User: The target is an mRNA interferase from Actinomycetota, and the binder is a nanobody. Residues are numbered sequentially along each chain.
Target sequence: MNPGTIWYAKPDPTVGREQTGRRPVLVVSSSDFARNIPDLVVAVPLTSRDRGLRHHISVVGDDTNLESETWALCEQVRAISRSRLDRMVGTVDRATLEAVRGVIATFLDL
Starting nanobody: EVQLVESGGGLVQAGGSLRLSCVASGITIRNNVMAWYRQPPGNERDWVATIVLDYTNYADSVKGRFTVSRDNAKNTLYLQMNSLEPEDTATYYCWDNRRRIWGQGTLVTVSS

Folding the sequences together gives this model.
């Protein structure tokens, strides 16, 4: 799973209060992560709802293939099983990927 | 009314330096995700650098030579370009993620 790729992810059947249904996610984990921990990806869920928060990053790129304006929910970064990645949708531009990674880095005091 | 205006471009000899400025009006750039891109003559726009809060990152071709920074009091984004090479010749654009806007660009020409 290459960083900067957008996938639809299958819902986690064991999670009661989290989002249900298939959701787009943006892969932010590195290629080194994928080689060393192949069963997981680190991803950020995407939403079509603009809540105006500064840490919700506008998803931009010529090849996103998303039908509406979309934001990355950086505070919801999480590891998910690679087996939940159902279908690749597209890619974000490099500035979007680096912005999402940058917000997460700030959250972790890096 | 929202505007990004780049300046500081010009003709410089290889090995020289320039500092580009991007002054924002109608928005506050504090804490915004901003970036520099460049478009070499006859080519597509390439990513150069990104800044978000205190995090910065750069394209491999400019790492160690270029530094992005911002001055929140002046509402201005900067790109310090050192050790310029002829391959750095391009129109440089400032970009704001939240508003999805570009500046008009400033031309940098690096002569050998």
């Amino acid at each position: 799973m290459n960083p900067g790729t957008i996938w639809y992810a299958k819902p986690d059947p064991t999670v009661g209060r989290e989002q249900t249904g298939r959701r787009p996610v943006l892969v932010v984990s590195s290629s080194d992560f994928a080689r060393n921990i192949p069963d997981l990806v680190v991803a950020v869920p995407l939403t079509s709802r603009d809540r105006g928060l500064r840490h919700h990053i506008s998803v931009v790129g010529d090849d996103t293939n998303l039908e509406s304006e979309t934001w990355a929910l950086c505070e919801q970064v999480r590891a998910i099983s690679r087996s939940r990645l159902d279908r690749m949708v597209g890619t974000v531009d490099r500035a979007t990927l680096e912005a999402v990674r940058g917000v997460i880095a700030t959250f972790l005091d890096l | 009314e929202v505007q990004l205006v780049e300046s500081g471009g010009g003709l410089v000899q290889a090995g020289g330096s320039l500092r580009l400025s991007c002054v924002a009006s109608g928005i506050t750039i504090r804490n915004n995700v901003m970036a520099w891109y460049r478009q070499p003559p006859g080519n597509e726009r390439d990513w150069v650098a990104t800044i978000v809060l205190d995090y910065t990152n750069y394209a491999d071709s400019v790492k160690g030579r270029f530094t992005v920074s911002r001055d929140n009091a002046k509402n201005t984004l900067y790109l310090q370009m050192n050790s310029l090479e002829p391959e750095d010749t391009a129109t440089y654009y400032c970009w704001d993620n939240r508003r999805r806007i570009w500046g008009q660009g400033t031309l940098v020409t690096v002569s050998s």
Structures and outcomes here are computed, not measured: each change in binding reflects how a structure prediction model scores that variant's interface. The first candidate is Y55H+N97W. What do those residues do beforehand, and how does it fare?

Model: Y55, in CDR2, rests on the target's G102. N97, in CDR3, sits against I57 and S58 of the target, and its side chain hydrogen-bonds to the backbone of S58. The candidate ranks lower than the starting design, which stays the working design. The model finds no placement it trusts for either new side chain, so there are no contacts to read. One plausible factor is that tryptophan is much bulkier than asparagine and cannot replace its amide's hydrogen bonding, but the two replacements are not separated.

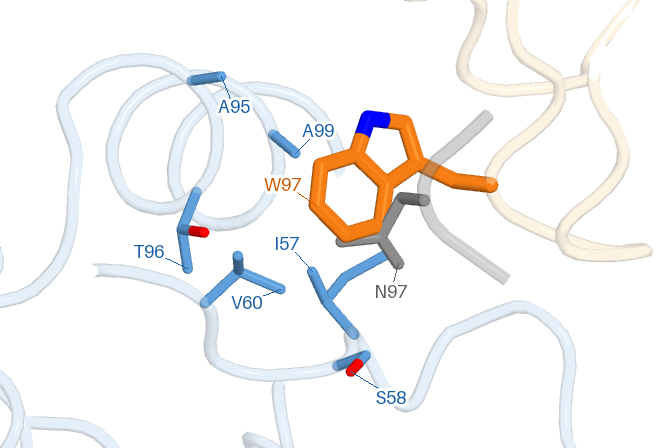
Close-up of N97W near target residues I57, S58 and A95, with the old side chain in gray, the new one in orange and the target in blue. Here and below, any dashes link polar atoms that lie close in one sampled model; a bond that most other predictions lack is treated as absent in the text.

User: Next is V33Y, in CDR1. What is V33 touching, and does tyrosine suit the spot?

Model: V33 is a small greasy contact against the target's I57 and A99. V33Y is predicted to be damaging, and the working design is unchanged. Again the model offers no reliable pose. Since this is a single replacement, the drop belongs to it, and the likely reason is size: tyrosine is far larger than valine and brings a polar hydroxyl to a mostly apolar contact.

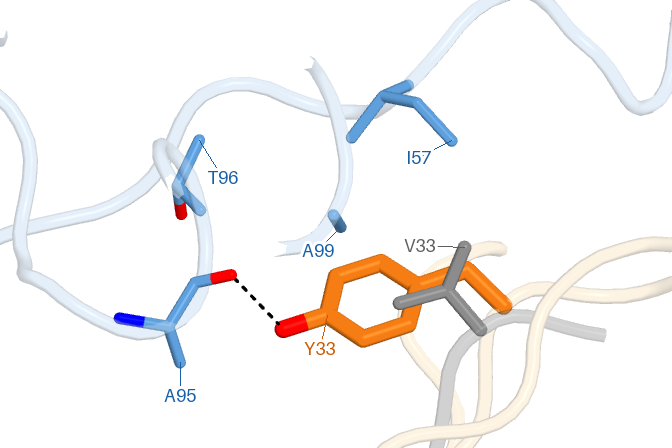
Close-up of V33Y with target residues I57, A95, T96 and A99.

User: And N57F, at the far end of CDR2?

Model: N57 hydrogen-bonds to the target's E98. With phenylalanine there, the candidate is expected to be a weaker binder, so N57 stays. The new side chain has no dependable placement. Phenylalanine cannot hydrogen-bond through its side chain, which probably leaves the charged E98 without its polar partner.

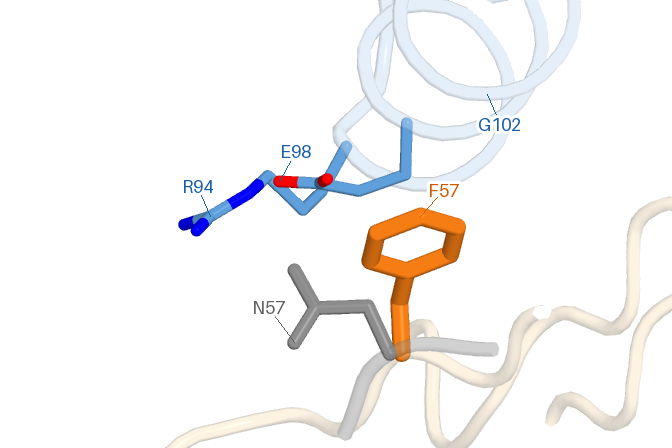
Close-up of N57F with target residues R94, E98 and G102.

User: Consider A35H+N97L. One is in CDR1, the other returns to CDR3.

Model: A35 only brushes the target's A95, while N97 still has its contacts with I57 and S58 and its hydrogen bond to the S58 backbone. The pair ranks lower, and neither replacement is kept. The predicted pose is too uncertain to show what H35 or L97 would touch. Leucine, like tryptophan, lacks the amide of N97, which may matter, but A35H could equally be responsible.

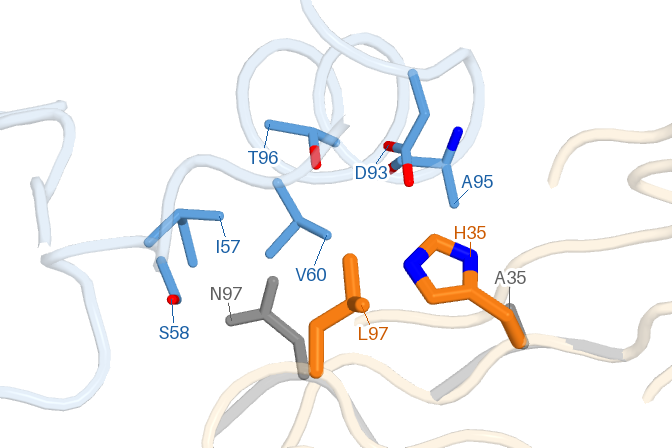
Close-up of N97L and A35H, with the variant laid onto the earlier design's pose, near target residues I57, S58, D93 and A95.

User: Now two neighbours in CDR2: V52Y+L53N.

Model: V52 rests on the target's G102 and L53 on its T106. This candidate ranks far higher and becomes the working design, carrying both replacements forward. The whole pose shifts. Y52 now lies against the target's R54 and I57 and hydrogen-bonds to the R54 backbone, while N53 also meets R54. Elsewhere, the binder's D54 forms a salt bridge with that arginine, V33 reaches A95 and Y55 reaches V103. There are costs: Y37 and W95 leave A95, and N97 loses its hydrogen bond to S58. The gain probably reflects better use of R54, but the pair does not show which replacement matters more.

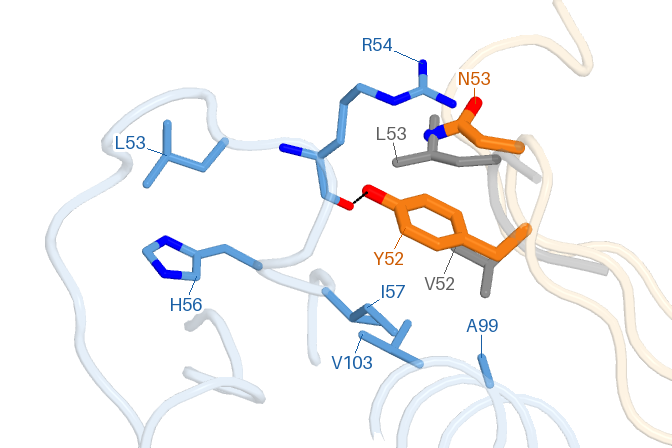
Close-up of V52Y and L53N, with the old binder laid onto the new pose, near target residues R54, H56, I57 and V103.

User: With N53 in place, what about N31T+N53D? Does a negative charge help beside that arginine?

Model: N31 barely grazes the target's R54, and N53 sits against it. The candidate ranks about level with the working design, so neither replacement is adopted. D53 does form a salt bridge with R54, while T31 has no lasting contact. Perhaps the added charge brings little because the binder's D54 already pairs with the same arginine.

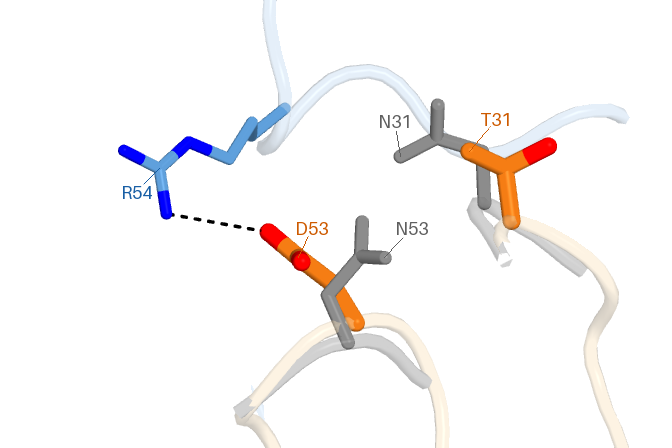
Close-up of N53D and N31T with target residue R54.

User: T50S is a tiny change, the loss of one methyl group. What does T50 touch, and does the trim matter?

Model: T50, in CDR2, contacts the target's E98 and A99. T50S ranks higher, and S50 enters the working design. Serine keeps A99, gives up E98, and hydrogen-bonds to the backbone of A95. Y37 and W47 regain contact with A95, and Y52 moves its hydrogen bond from the R54 backbone to that of H56. R100 loses a salt bridge with D93. The smaller side chain may simply allow a closer fit around A95.

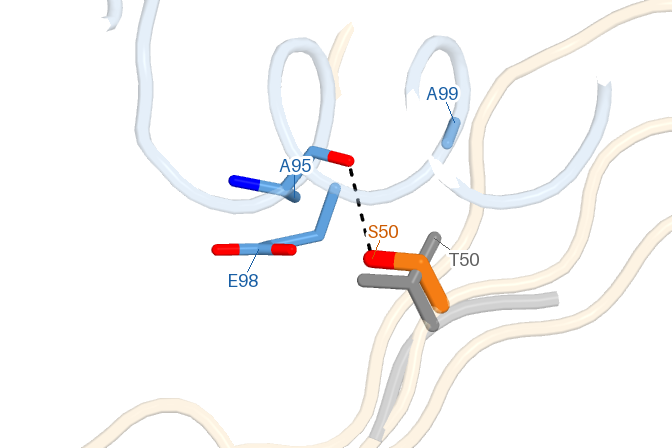
Close-up of T50S with target residues A95, E98 and A99.

User: Then Y55F+N57R, which removes a hydroxyl at one position and adds a positive charge at the other.

Model: Y55 now covers the target's H55, V103, T106 and F107. N57 touches E98 and G102, with hydrogen bonds to both the side chain and the backbone of E98. The pair is predicted to be damaging, and both original residues remain. F55 keeps all of its predecessor's contacts and adds R54. R57 gains a salt bridge with E98, but also lies close to the target's R101. That repulsion between like charges may offset the attraction, though the loss of the tyrosine hydroxyl cannot be excluded.

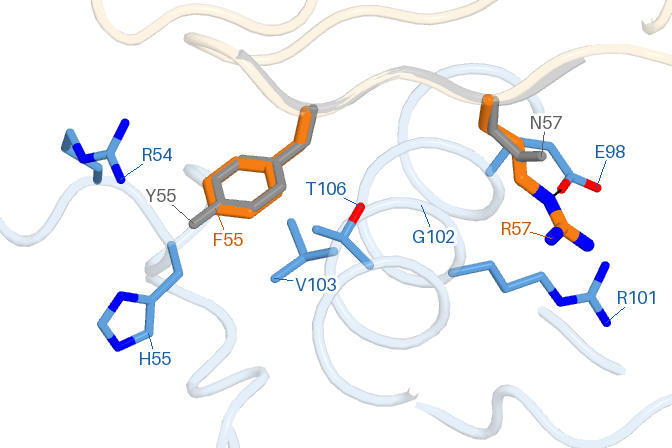
Close-up of Y55F and N57R with target residues H55, E98, R101, V103 and T106.

User: What about Y52F+T56D, still within CDR2?

Model: Y52 lies against the target's H56 and I57 and hydrogen-bonds to the H56 backbone. T56 just skims G102. The candidate ranks lower, so the working design keeps both residues. F52 holds the same two neighbours without the hydrogen bond, and D56 touches no more than T56 did. W47 loses A95 and N57 loses its packing against E98, while R100 gains a salt bridge with D93. These mixed changes do not single out a cause.

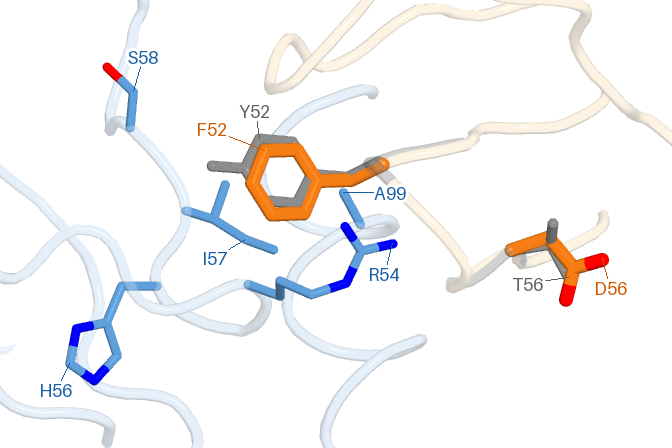
Close-up of Y52F and T56D with target residues R54, H56, I57 and S58.

User: Back to position 50, with S50D. Serine and aspartate are close in size, so this mostly tests charge.

Model: S50 hydrogen-bonds to the backbone of the target's A95 and rests on A99. S50D ranks far lower, and S50 stays. The model cannot place the aspartate with confidence. The likely problem is charge: the target's E98 is close by, and two acids in the same place should repel.

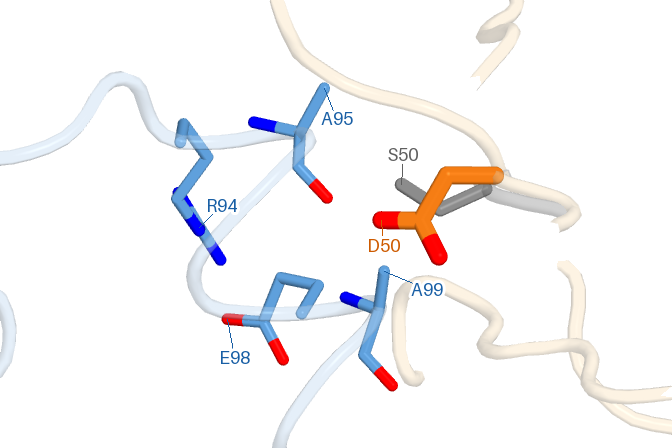
Close-up of S50D, with the variant laid onto the earlier design's pose, near target residues R94, A95, E98 and A99.

User: Position 33 again, this time smaller and polar: V33S.

Model: In the working design V33 touches the target's A95 and A99. V33S is expected to be a much weaker binder, so valine remains. No trustworthy pose emerges for serine. It has less greasy surface to offer two alanines, which is a reasonable explanation for a large drop from a single replacement.

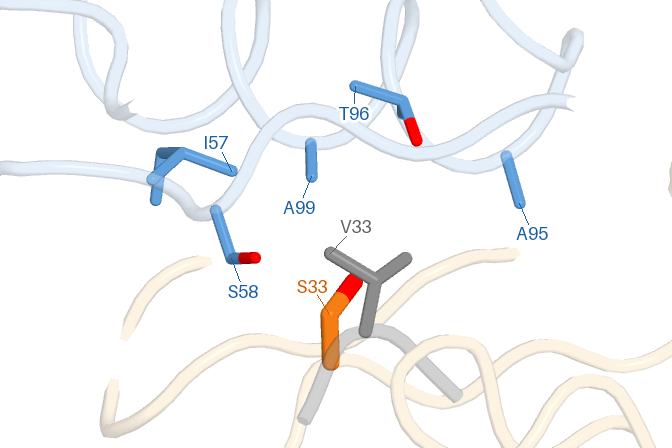
Close-up of V33S with target residues I57, A95, T96 and A99.

User: And D54F+Y55N, side by side in CDR2?

Model: The binder's D54 makes a salt bridge with the target's R54, and Y55 covers H55, V103, T106 and F107. The candidate ranks far lower, and neither replacement is retained. Both new side chains lack a reliable placement. Phenylalanine cannot pair with an arginine's charge as aspartate does, and asparagine has no aromatic ring to cover the surface that Y55 covers. Either loss could contribute, and the pair does not divide the blame.

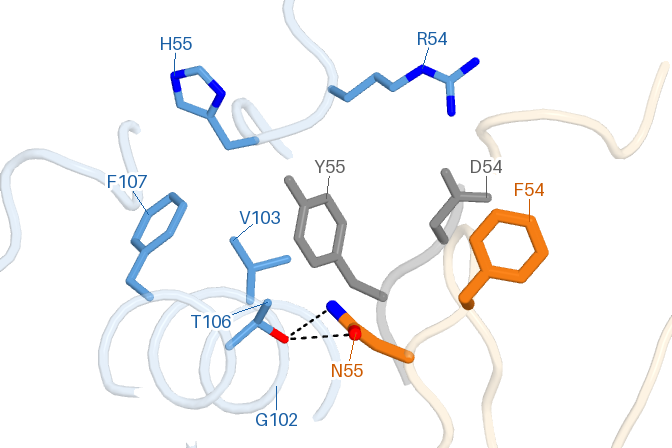
Close-up of Y55N and D54F with target residues R54, H55, V103, T106 and F107.

User: Try Y55W+W95K. The first keeps an aromatic ring, and the second puts a positive charge in CDR3.

Model: Y55 has the same four neighbours as before, and W95 only lightly meets the target's D93 and A95. This pair is predicted to be severely damaging, so the working design stands. K95 does gain a salt bridge with D93. W55 still finds R54, H55, G102, V103 and T106 but loses F107, and Y52 loses H56. The larger ring may fit less well, yet the contacts do not account for so large a drop.

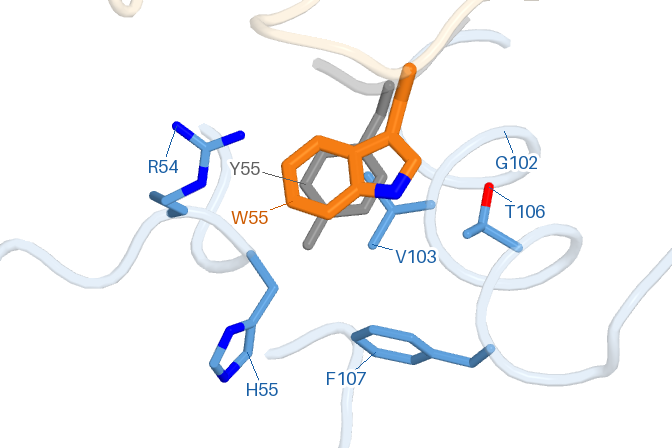
Close-up of Y55W with target residues R54, H55, G102, V103, T106 and F107.

User: Next is S50P+D54E. Proline gives up serine's hydrogen bond, and glutamate lengthens an existing acid.

Model: S50 bonds to the A95 backbone and rests on A99, while the binder's D54 holds its salt bridge with the target's R54. The candidate ranks higher, and both replacements join the working design. P50 contacts A95, E98 and A99. E54 keeps the salt bridge and also lies along R54. W47 loses A95 and N57 loses its packing against E98, so the gain is not free. More apolar contact from proline and the longer reach of glutamate are both plausible contributors, and they are not tested apart.

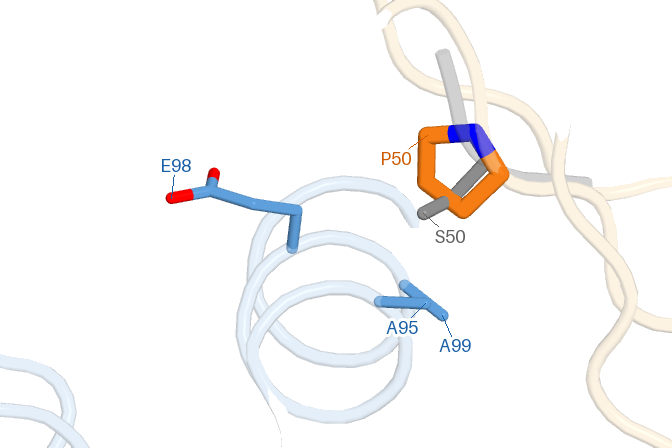
Close-up of S50P with target residues A95, E98 and A99.

User: Now V33G, which removes the side chain altogether.

Model: V33 is still against the target's A95 and A99. V33G ranks lower, and valine stays. Glycine makes no steady contact with the target. Y52 also loses its packing on H56, and R98 its hydrogen bond to S58. The simplest inference is that the apolar side chain itself is useful here.

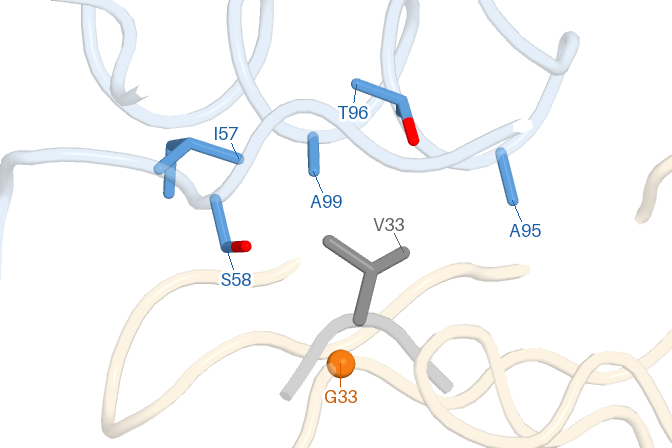
Close-up of V33G with target residues I57, A95, T96 and A99.

User: What of N53Y+Y55H?

Model: N53 touches the target's R54 and hydrogen-bonds to its backbone, and Y55 covers H55, V103, T106 and F107. The pair ranks far lower and is not carried forward. Y53 still meets R54 but without the hydrogen bond. H55 of the binder gains a hydrogen bond to T106 and keeps V103, but no longer reaches the target's own H55 or F107. V33 also loses A95. Reduced coverage by the smaller histidine ring is one likely factor, with N53Y a possible second.

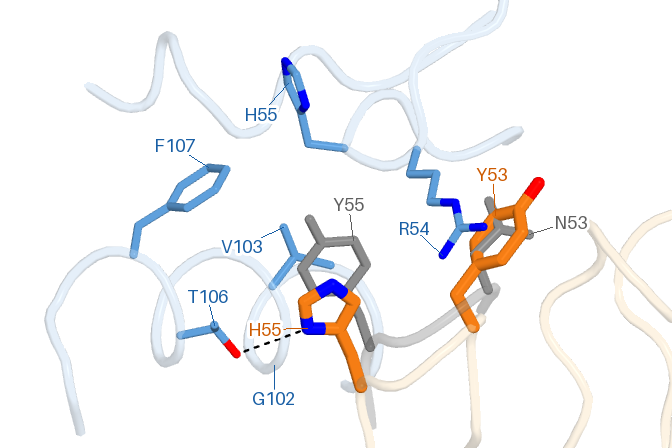
Close-up of Y55H and N53Y with target residues R54, H55, V103, T106 and F107.

User: Y52V puts the starting residue back at position 52, with everything else in the working design kept. What happens?

Model: Y52 lies against the target's H56, I57 and S58 and hydrogen-bonds to the backbones of H56 and S58. Y52V is predicted to be tolerated: it ranks about the same, and the working design keeps tyrosine. V52 retains only I57. In partial compensation, perhaps, R30 gains a salt bridge with the target's D50, and N31 gains hydrogen bonds to the backbones of L53 and H56. So Y52 is not clearly essential in this context, which hints that N53 may account for much of the earlier joint gain. That remains uncertain, because positions 50 and 54 have changed since.

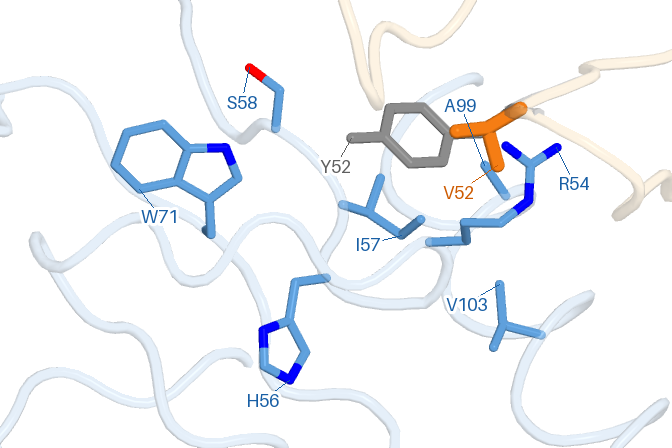
Close-up of Y52V with target residues R54, H56, I57 and S58.

User: Which design ranks best overall, and how does it differ from the start?

Model: The best is the working design with P50, Y52, N53 and E54, where the start has T50, V52, L53 and D54. It ranks far higher than the start, and its predicted interface is confident.
Best design: EVQLVESGGGLVQAGGSLRLSCVASGITIRNNVMAWYRQPPGNERDWVAPIYNEYTNYADSVKGRFTVSRDNAKNTLYLQMNSLEPEDTATYYCWDNRRRIWGQGTLVTVSS

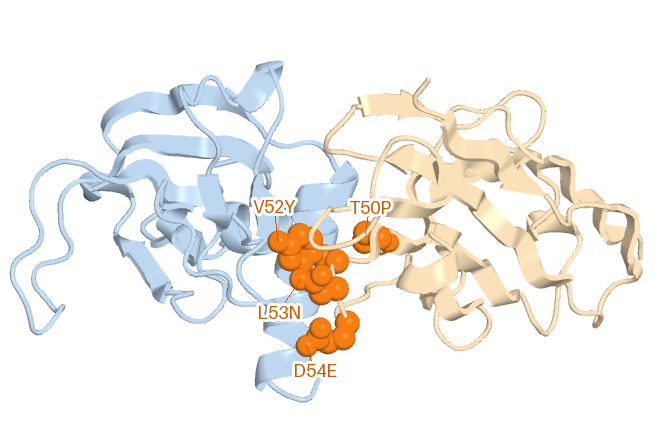
The whole final complex, with the target in pale blue, the binder in pale orange and the side chains that differ from the start as orange spheres.

User: What, then, does this target want from a binder?

Model: The predictions favor a CDR2 that matches its neighbours closely, supported by a small apolar contact from CDR1. At position 33, facing the target's A95 and A99, they favor valine: tyrosine, serine and glycine each rank lower on their own, so both excess bulk and lost greasy surface look costly.

Position 50 favors something compact and uncharged. Serine improves on threonine, proline does well alongside D54E, and aspartate, near the target's E98, is strongly disfavored.

Around the target's R54, an acid at position 54 and asparagine at 53 suit the site. Glutamate at 54 arrives with S50P, so its own share is unknown, and a second acid at 53 brings no clear benefit. Position 52 accepts tyrosine or valine.

Position 55 favors tyrosine, whose ring covers H55, V103, T106 and F107. Histidine, phenylalanine, asparagine and tryptophan all appear in lower-ranking candidates, but always with another replacement, so this preference is less certain. At 57, asparagine serves E98 well: phenylalanine alone ranks lower, as does arginine paired with Y55F. Keeping N97 in CDR3 is also the cautious choice, since both candidates that replace it do worse, though neither tests it alone.

What to avoid, then, is an acid beside E98, a bulky or polar group at position 33, and the assumption that a new salt bridge guarantees a gain. Several candidates here form one and still rank no higher.